Nanobody design against the spore protein Tlp

An aspartate marks this site, lying on a helix with an isoleucine one turn before it and a glutamate one turn after. The target is Tlp, a small acid-soluble spore protein from Bacillaceae, and the binder is a nanobody. Every structure and every outcome described here is computed rather than measured.

Target: MVSKRDDRSDNAEKLSKIIQDTKENIHDSEASLEFTDSDLQKKAIQDKNQRRKHSIQALENEVKDETKQ

Starting nanobody: QVQLQESGGGLVQAGGSLRLSCAASGQTFSVRYMGWFRQAPGKEREFVALIRLRRGTTYYADSVQGRFTISRDNAETTVYLQMNSLKPEDTAVYYCAAIDDPYYLRAEYIDYWGQGTQVTVSS

Folding the sequences together gives this model.
């Protein structure tokens, strides 16, 4: 699958901004756990935050690849 | 569930302007971002613009940077796309999109879609 092209410095900048946004979304969601009563809902928030962490890792690797140029 | 309703599409001459609107309803507290993708015939749906509703952070595709402006209303349930200096290459069906996280800015990661509105830019 082809995704990224020759504007790699611009892509790195956008991806870095997305990484920061996603870190903030994790933080906001972790704060909400204190006000969440349902064990099912707590699990869903925690699972989503794990996916966010994996997404950050993938995006950080992509930024490294784009900045090698 | 979130429902998205677009409006504002139409036919316009090259160099002209249009404003698209998208209103969200339903469980809107479950999405943090709204924006626009577009699809020309025979092409994949591509990113146009996205706004972080609570903080106002914006993202634009390179092809529209400086010509298009995304904004939101005070209630953070409606977003607008002001499209200036339109080119024939901007001709597409424009889809409102909503998502909780903006991973890669790609269509496969979007949680909710509108029905689409046609924008046609004639030369």
């Amino acid at each position: 699958m082809v995704s990224k092209r020759d504007d790699r410095s611009d892509n790195a900048e956008k991806l870095s901004k997305i990484i920061q946004d996603t870190k903030e979304n994790i933080h906001d969601s972790e704060a909400s756990l204190e006000f969440t009563d349902s064990d099912l809902q707590k699990k869903a928030i925690q699972d989503k935050n794990q996916r966010r962490k994996h997404s950050i890792q993938a995006l950080e690797n992509e930024v490294k690849d784009e900045t090698k140029q | 569930q979130v429902q998205l309703q677009e409006s504002g599409g139409g036919l316009v001459q090259a160099g002209g302007s249009l404003r698209l609107s998208c209103a969200a309803s339903g469980q809107t507290f479950s999405v943090r971002y709204m924006g626009w993708f577009r699809q020309a015939p025979g092409k994949e749906r591509e990113f146009v613009a996205l706004i972080r509703l609570r903080r106002g952070t914006t993202y634009y595709a390179d092809s529209v940077q400086g010509r298009f402006t995304i904004s939101r209303d005070n209630a953070e349930t409606t977003v607008y796309l002001q499209m200036n200096s339109l080119k024939p290459e901007d001709t597409a069906v424009y889809y409102c999109a909503a998502i909780d996280d903006p991973y890669y800015l790609r269509a496969e990661y979007i949680d909710y879609w509108g029905q689409g509105t046609q924008v046609t830019v004639s030369s």

Numbering runs sequentially along each chain, without an antibody scheme. Each design is made from, and compared with, the best so far, called the reference. Substitutions are always in the nanobody.

1. Arginine 52 to glutamate changes a CDR2 residue that lies against the target's Asp21 and Glu24 and forms salt bridges with both. The design is far less likely to bind, by the model. No reliable placement emerges, probably because a negative charge now faces an acidic patch.

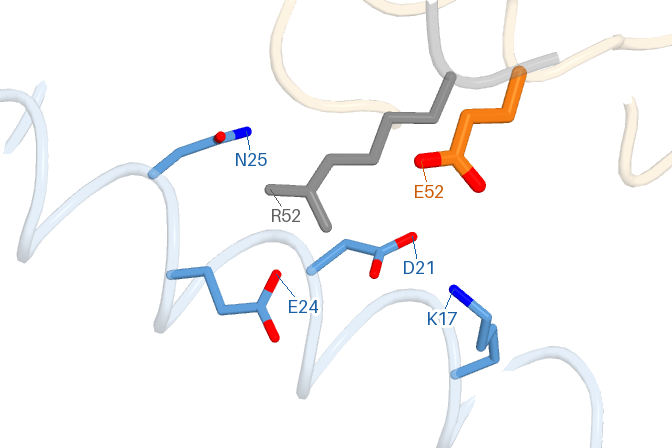
Arginine 52 to glutamate, with the old side chain gray, the new one orange, and target Lys17, Asp21, Glu24 and Asn25 blue. Each close-up shows one of several predicted models, with close polar atoms joined by dashes; the description keeps to bonds found in a majority of the models.

2. Arginine 52 to lysine alters the same partner of target Asp21 and Glu24. The calculation favors it, and it becomes the reference. Lysine keeps the salt bridges and adds a hydrogen bond to target Asn25, as does the binder's Tyr33, while the binder's Tyr59 gains one to the backbone of target Lys17. The smaller charged tip may let neighboring groups settle closer.

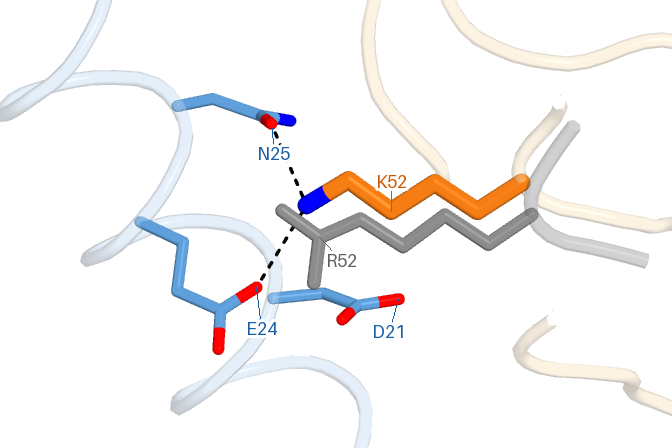
Arginine 52 to lysine, beside target Asp21, Glu24 and Asn25.

3. Aspartate 100 to glutamate lengthens a CDR3 residue that pairs with target Lys48 and Arg52 and hydrogen-bonds through its backbone to target Asn25. This design comes out behind in the prediction. The salt bridges survive but the backbone bond disappears, suggesting that the longer side chain shifts the loop.

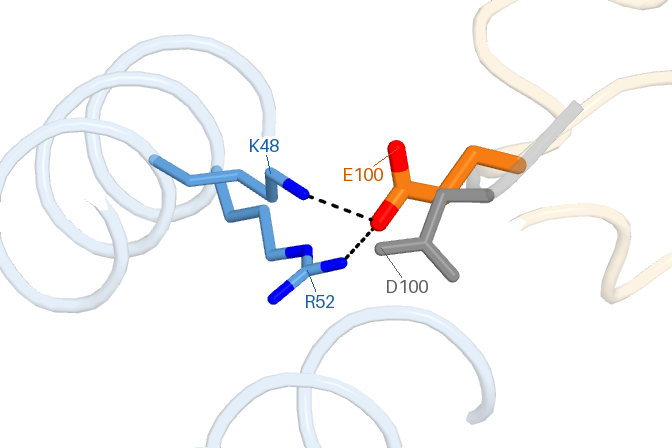
Aspartate 100 to glutamate, near target Lys48 and Arg52.

4. Arginine 32 to tryptophan, tyrosine 33 to phenylalanine and tyrosine 59 to tryptophan come together. In CDR1, Arg32 touches target Asn25 and Ser29, and Tyr33 hydrogen-bonds to target Asp21 and Asn25. In CDR2, Tyr59 rests on target Lys17 and Ile18 and hydrogen-bonds to Asp21 and the Lys17 backbone. The calculation strongly disfavors the combination and finds no convincing complex. Lost hydroxyls or added bulk could be responsible, but the effects cannot be separated.

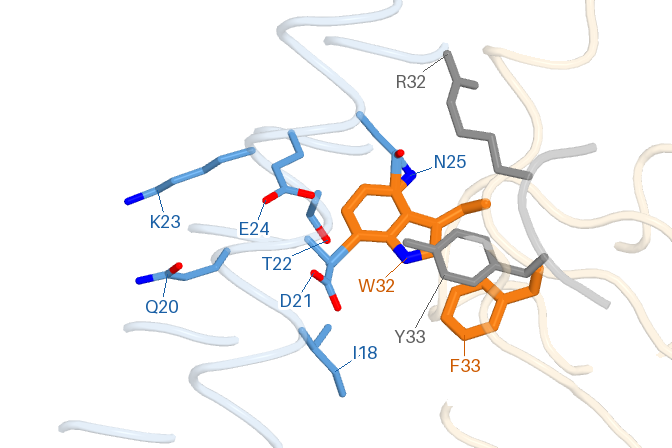
Arginine 32 to tryptophan and tyrosine 33 to phenylalanine, near target Asp21, Glu24 and Asn25.

5. Tyrosine 103 to histidine replaces a CDR3 ring that only grazes target Ile18, Lys48, Ser55 and Leu59. By the model, the design is more likely to bind, so it is the new reference. Histidine merely brushes Ile18, and the contacts do not explain the gain.

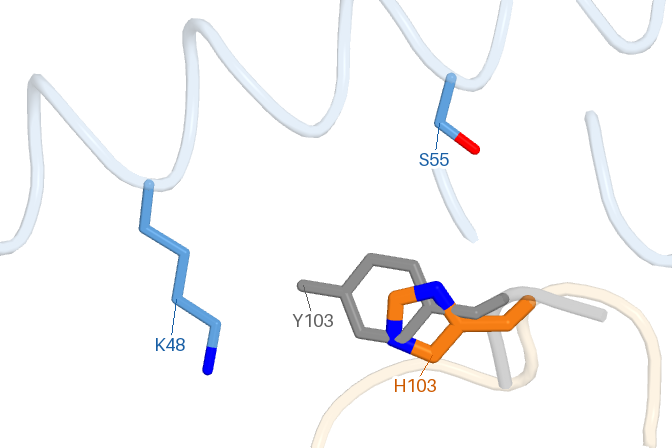
Tyrosine 103 to histidine, with target Lys48 and Ser55.

6. Tyrosine 59 to phenylalanine removes the hydroxyl from the residue bonded to target Asp21 and the Lys17 backbone. The prediction puts it behind. The ring still lies against Lys17, Ile18 and Asp21, but the hydrogen bonds are gone, which probably accounts for the loss. Elsewhere, the binder's Arg55 settles against target Glu24, and its Arg32 stops resting on target Asn25.

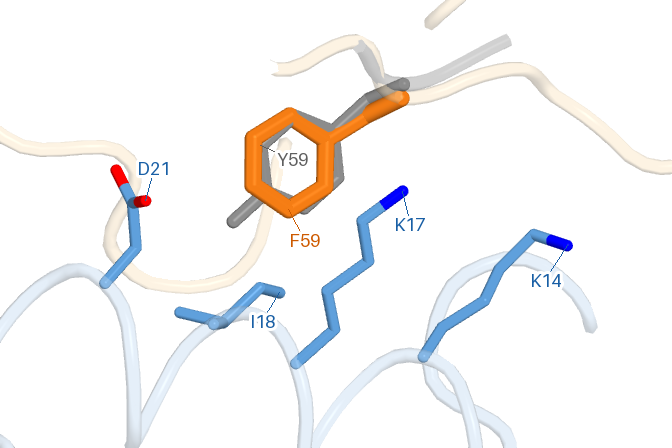
Tyrosine 59 to phenylalanine, beside target Lys17, Ile18 and Asp21.

7. Threonine 57 to valine, tyrosine 59 to valine and aspartate 100 to glutamate are combined. Thr57 in CDR2 leans on target Lys17, Tyr59 spans target Lys17, Ile18 and Asp21, and Asp100 pairs with target Lys48 and Arg52. The design falls far behind in the prediction, with no dependable arrangement of the chains. Losing the ring at 59 and lengthening the acid at 100 are both plausible causes.

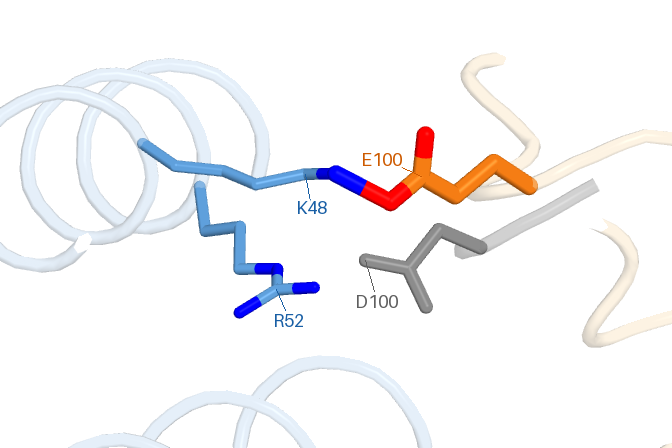
Aspartate 100 to glutamate, one of this design's substitutions, with target Lys48 and Arg52.

8. Aspartate 100 to glutamate is now made alone in the reference carrying His103, where the aspartate still contacts target Asn25, Lys48 and Arg52. It is heavily disfavored by the calculation, and this time no binding position is well supported. Since the charge is unchanged, side-chain length appears to matter here.

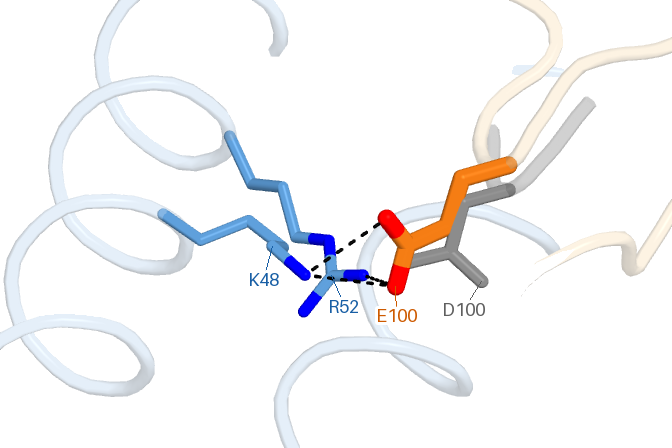
Aspartate 100 to glutamate, facing target Lys48 and Arg52.

9. Arginine 55 to leucine, tyrosine 59 to phenylalanine and leucine 105 to glycine affect CDR2 and CDR3. Arg55 forms salt bridges with target Glu24 and Asp28, Tyr59 bonds to target Asp21, and Leu105 covers target Ile18. The model makes this design much less likely to bind and cannot place it confidently. The fall exceeds that for Phe59 alone, so removing the charge or the hydrophobic cover probably adds to it.

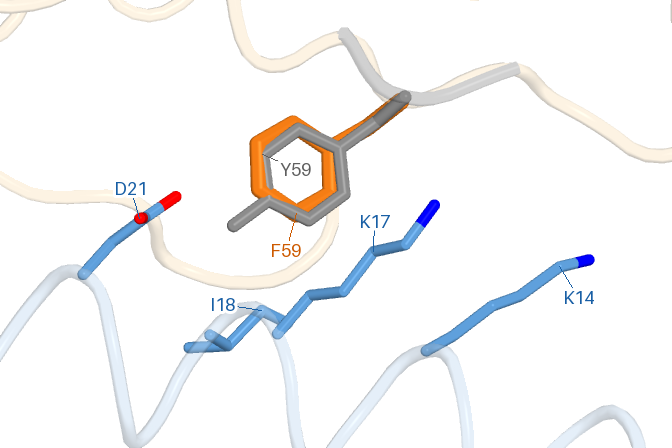
Tyrosine 59 to phenylalanine, one of this design's substitutions, near target Lys17, Ile18 and Asp21.

10. Threonine 58 to isoleucine changes a CDR2 residue whose backbone hydrogen-bonds to target Lys17. The design comes out about level in the prediction, and the reference stays. The bond persists, as one expects for a contact that does not use the side chain.

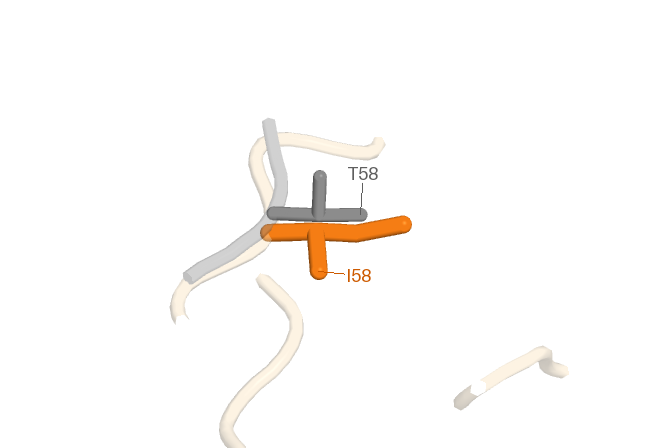
Threonine 58 to isoleucine, with no target residue close enough to be drawn.

11. Arginine 106 to leucine replaces a CDR3 residue in faint contact with target Lys4. The calculation has no clear preference, so the substitution is not kept. Leucine finds no lasting partner, and the position seems peripheral.

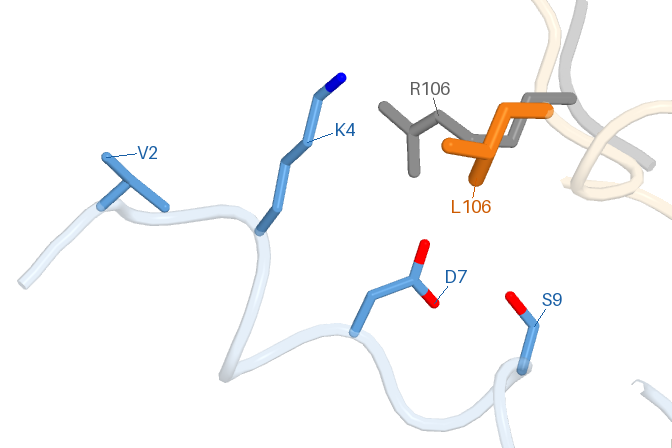
Arginine 106 to leucine, with target Val2, Lys4, Asp7 and Ser9.

12. Arginine 32 to asparagine, tyrosine 59 to proline and proline 102 to arginine reach all the CDR loops. Arg32 meets target Asn25 and Ser29, while Tyr59 and Pro102 both lie on target Ile18. Binding is far less likely, by the model, and no credible complex forms. Proline may distort CDR2 and arginine may suit the hydrophobic contact poorly, but no substitution is isolated.

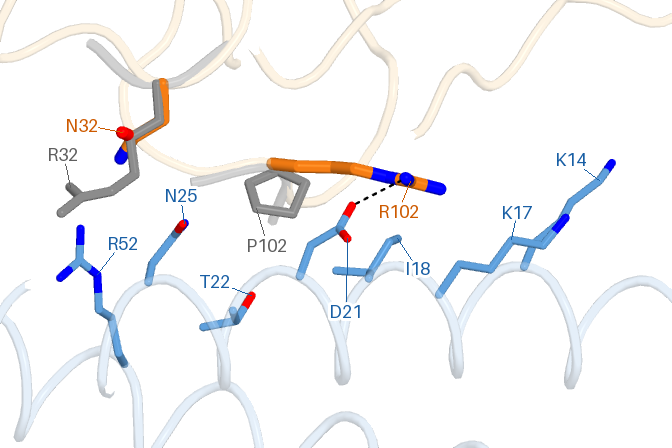
Proline 102 to arginine and arginine 32 to asparagine, near target Ile18, Asp21, Asn25 and Arg52.

13. Tyrosine 59 to asparagine puts a short amide in place of the ring that contacts target Lys17, Ile18 and Asp21. The calculation strongly disfavors it, leaving the nanobody's placement uncertain. Asparagine can hydrogen-bond, but presumably lacks the reach and packing surface of tyrosine.

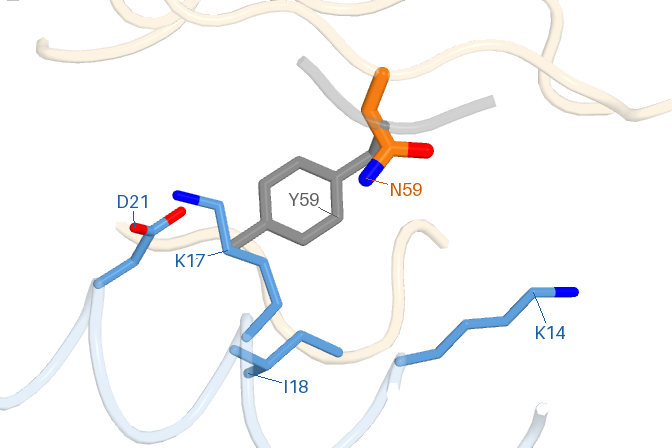
Tyrosine 59 to asparagine, beside target Lys17, Ile18 and Asp21.

14. Arginine 55 to tyrosine, threonine 57 to histidine and threonine 58 to isoleucine all fall in CDR2. Arg55 pairs with target Glu24 and Asp28, while Thr57 and the Thr58 backbone contact target Lys17. The design comes out ahead in the prediction and becomes the reference. Tyr55 lies against Glu24 and Asp28 and hydrogen-bonds to Asp28, His57 bonds to Glu24, and Ile58 only skims Lys17. The binder's Arg54 also gains a salt bridge to Asp28. Ile58 alone made little difference, so the new rings probably help by combining packing with hydrogen bonding, though their shares are unknown.

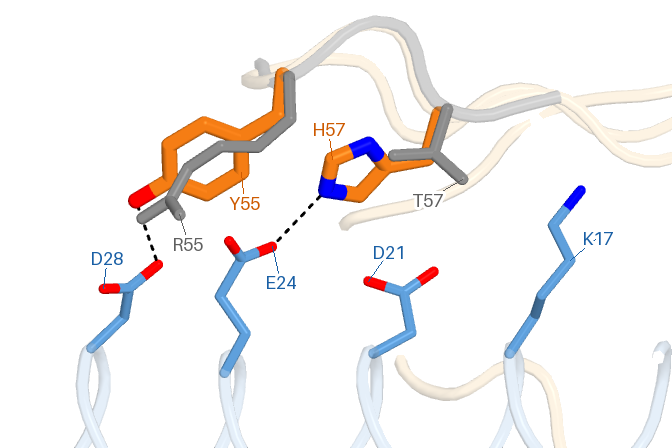
Arginine 55 to tyrosine and threonine 57 to histidine, with target Lys17, Asp21, Glu24 and Asp28.

15. Tyrosine 59 to serine keeps a hydroxyl but removes the ring lying on target Lys17 and Ile18 beside Asp21. The prediction places it far behind. Serine makes no stable contact, and the binder's Tyr60 and Leu105 lose theirs with target Lys14. The ring apparently both positions the hydroxyl and steadies its surroundings.

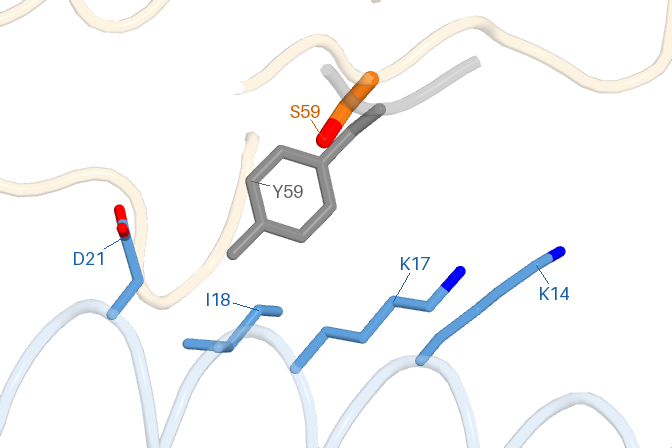
Tyrosine 59 to serine, near target Lys14, Lys17, Ile18 and Asp21.

16. Aspartate 101 to lysine reverses the charge of a CDR3 residue that hydrogen-bonds to target Asn25 and pairs with target Arg52. This design is much less likely to bind, by the model. It has no trustworthy bound structure, probably because repulsion replaces the salt bridge.

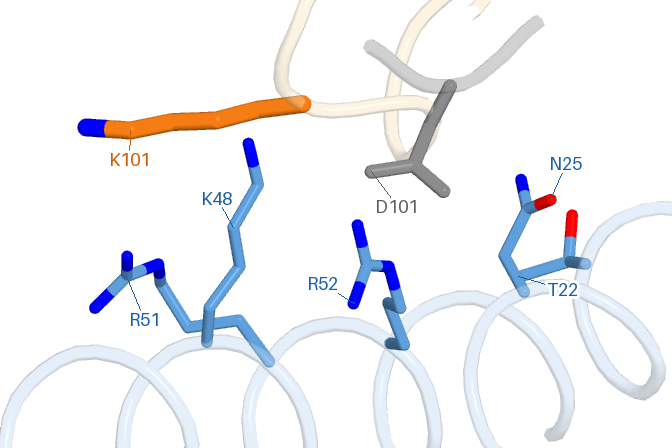
Aspartate 101 to lysine, drawn on the reference, with target Asn25, Lys48 and Arg52.

The best overall is design 14, which carries Lys52, Tyr55, His57, Ile58 and His103. It comes out far ahead of the starting nanobody in the prediction, although its modelled interface is only moderately confident.

Final nanobody: QVQLQESGGGLVQAGGSLRLSCAASGQTFSVRYMGWFRQAPGKEREFVALIKLRYGHIYYADSVQGRFTISRDNAETTVYLQMNSLKPEDTAVYYCAAIDDPHYLRAEYIDYWGQGTQVTVSS

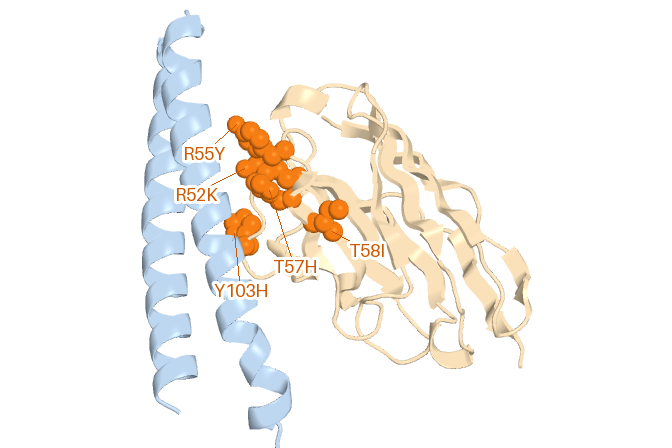
The final complex, with the target pale blue, the nanobody pale orange and the side chains that differ from the start as orange spheres.

The predictions favor a binder that meets the target's acidic stripe of Asp21, Glu24 and Asp28 with positive charges and hydrogen-bond donors. Binder position 52 does best with lysine, supported by Tyr33, Arg54 and the pairing of Tyr55 with His57. Position 59 needs both the ring and the hydroxyl of tyrosine, while Pro102 and Leu105 give hydrophobic cover to target Ile18. The target's basic Lys48 and Arg52 call for aspartates at binder positions 100 and 101. Histidine is preferred to tyrosine at 103, and positions 58 and 106 tolerate the changes tried. On these calculations, avoid an acid at 52, a positive charge at 101, a longer acid at 100, and replacing Tyr59.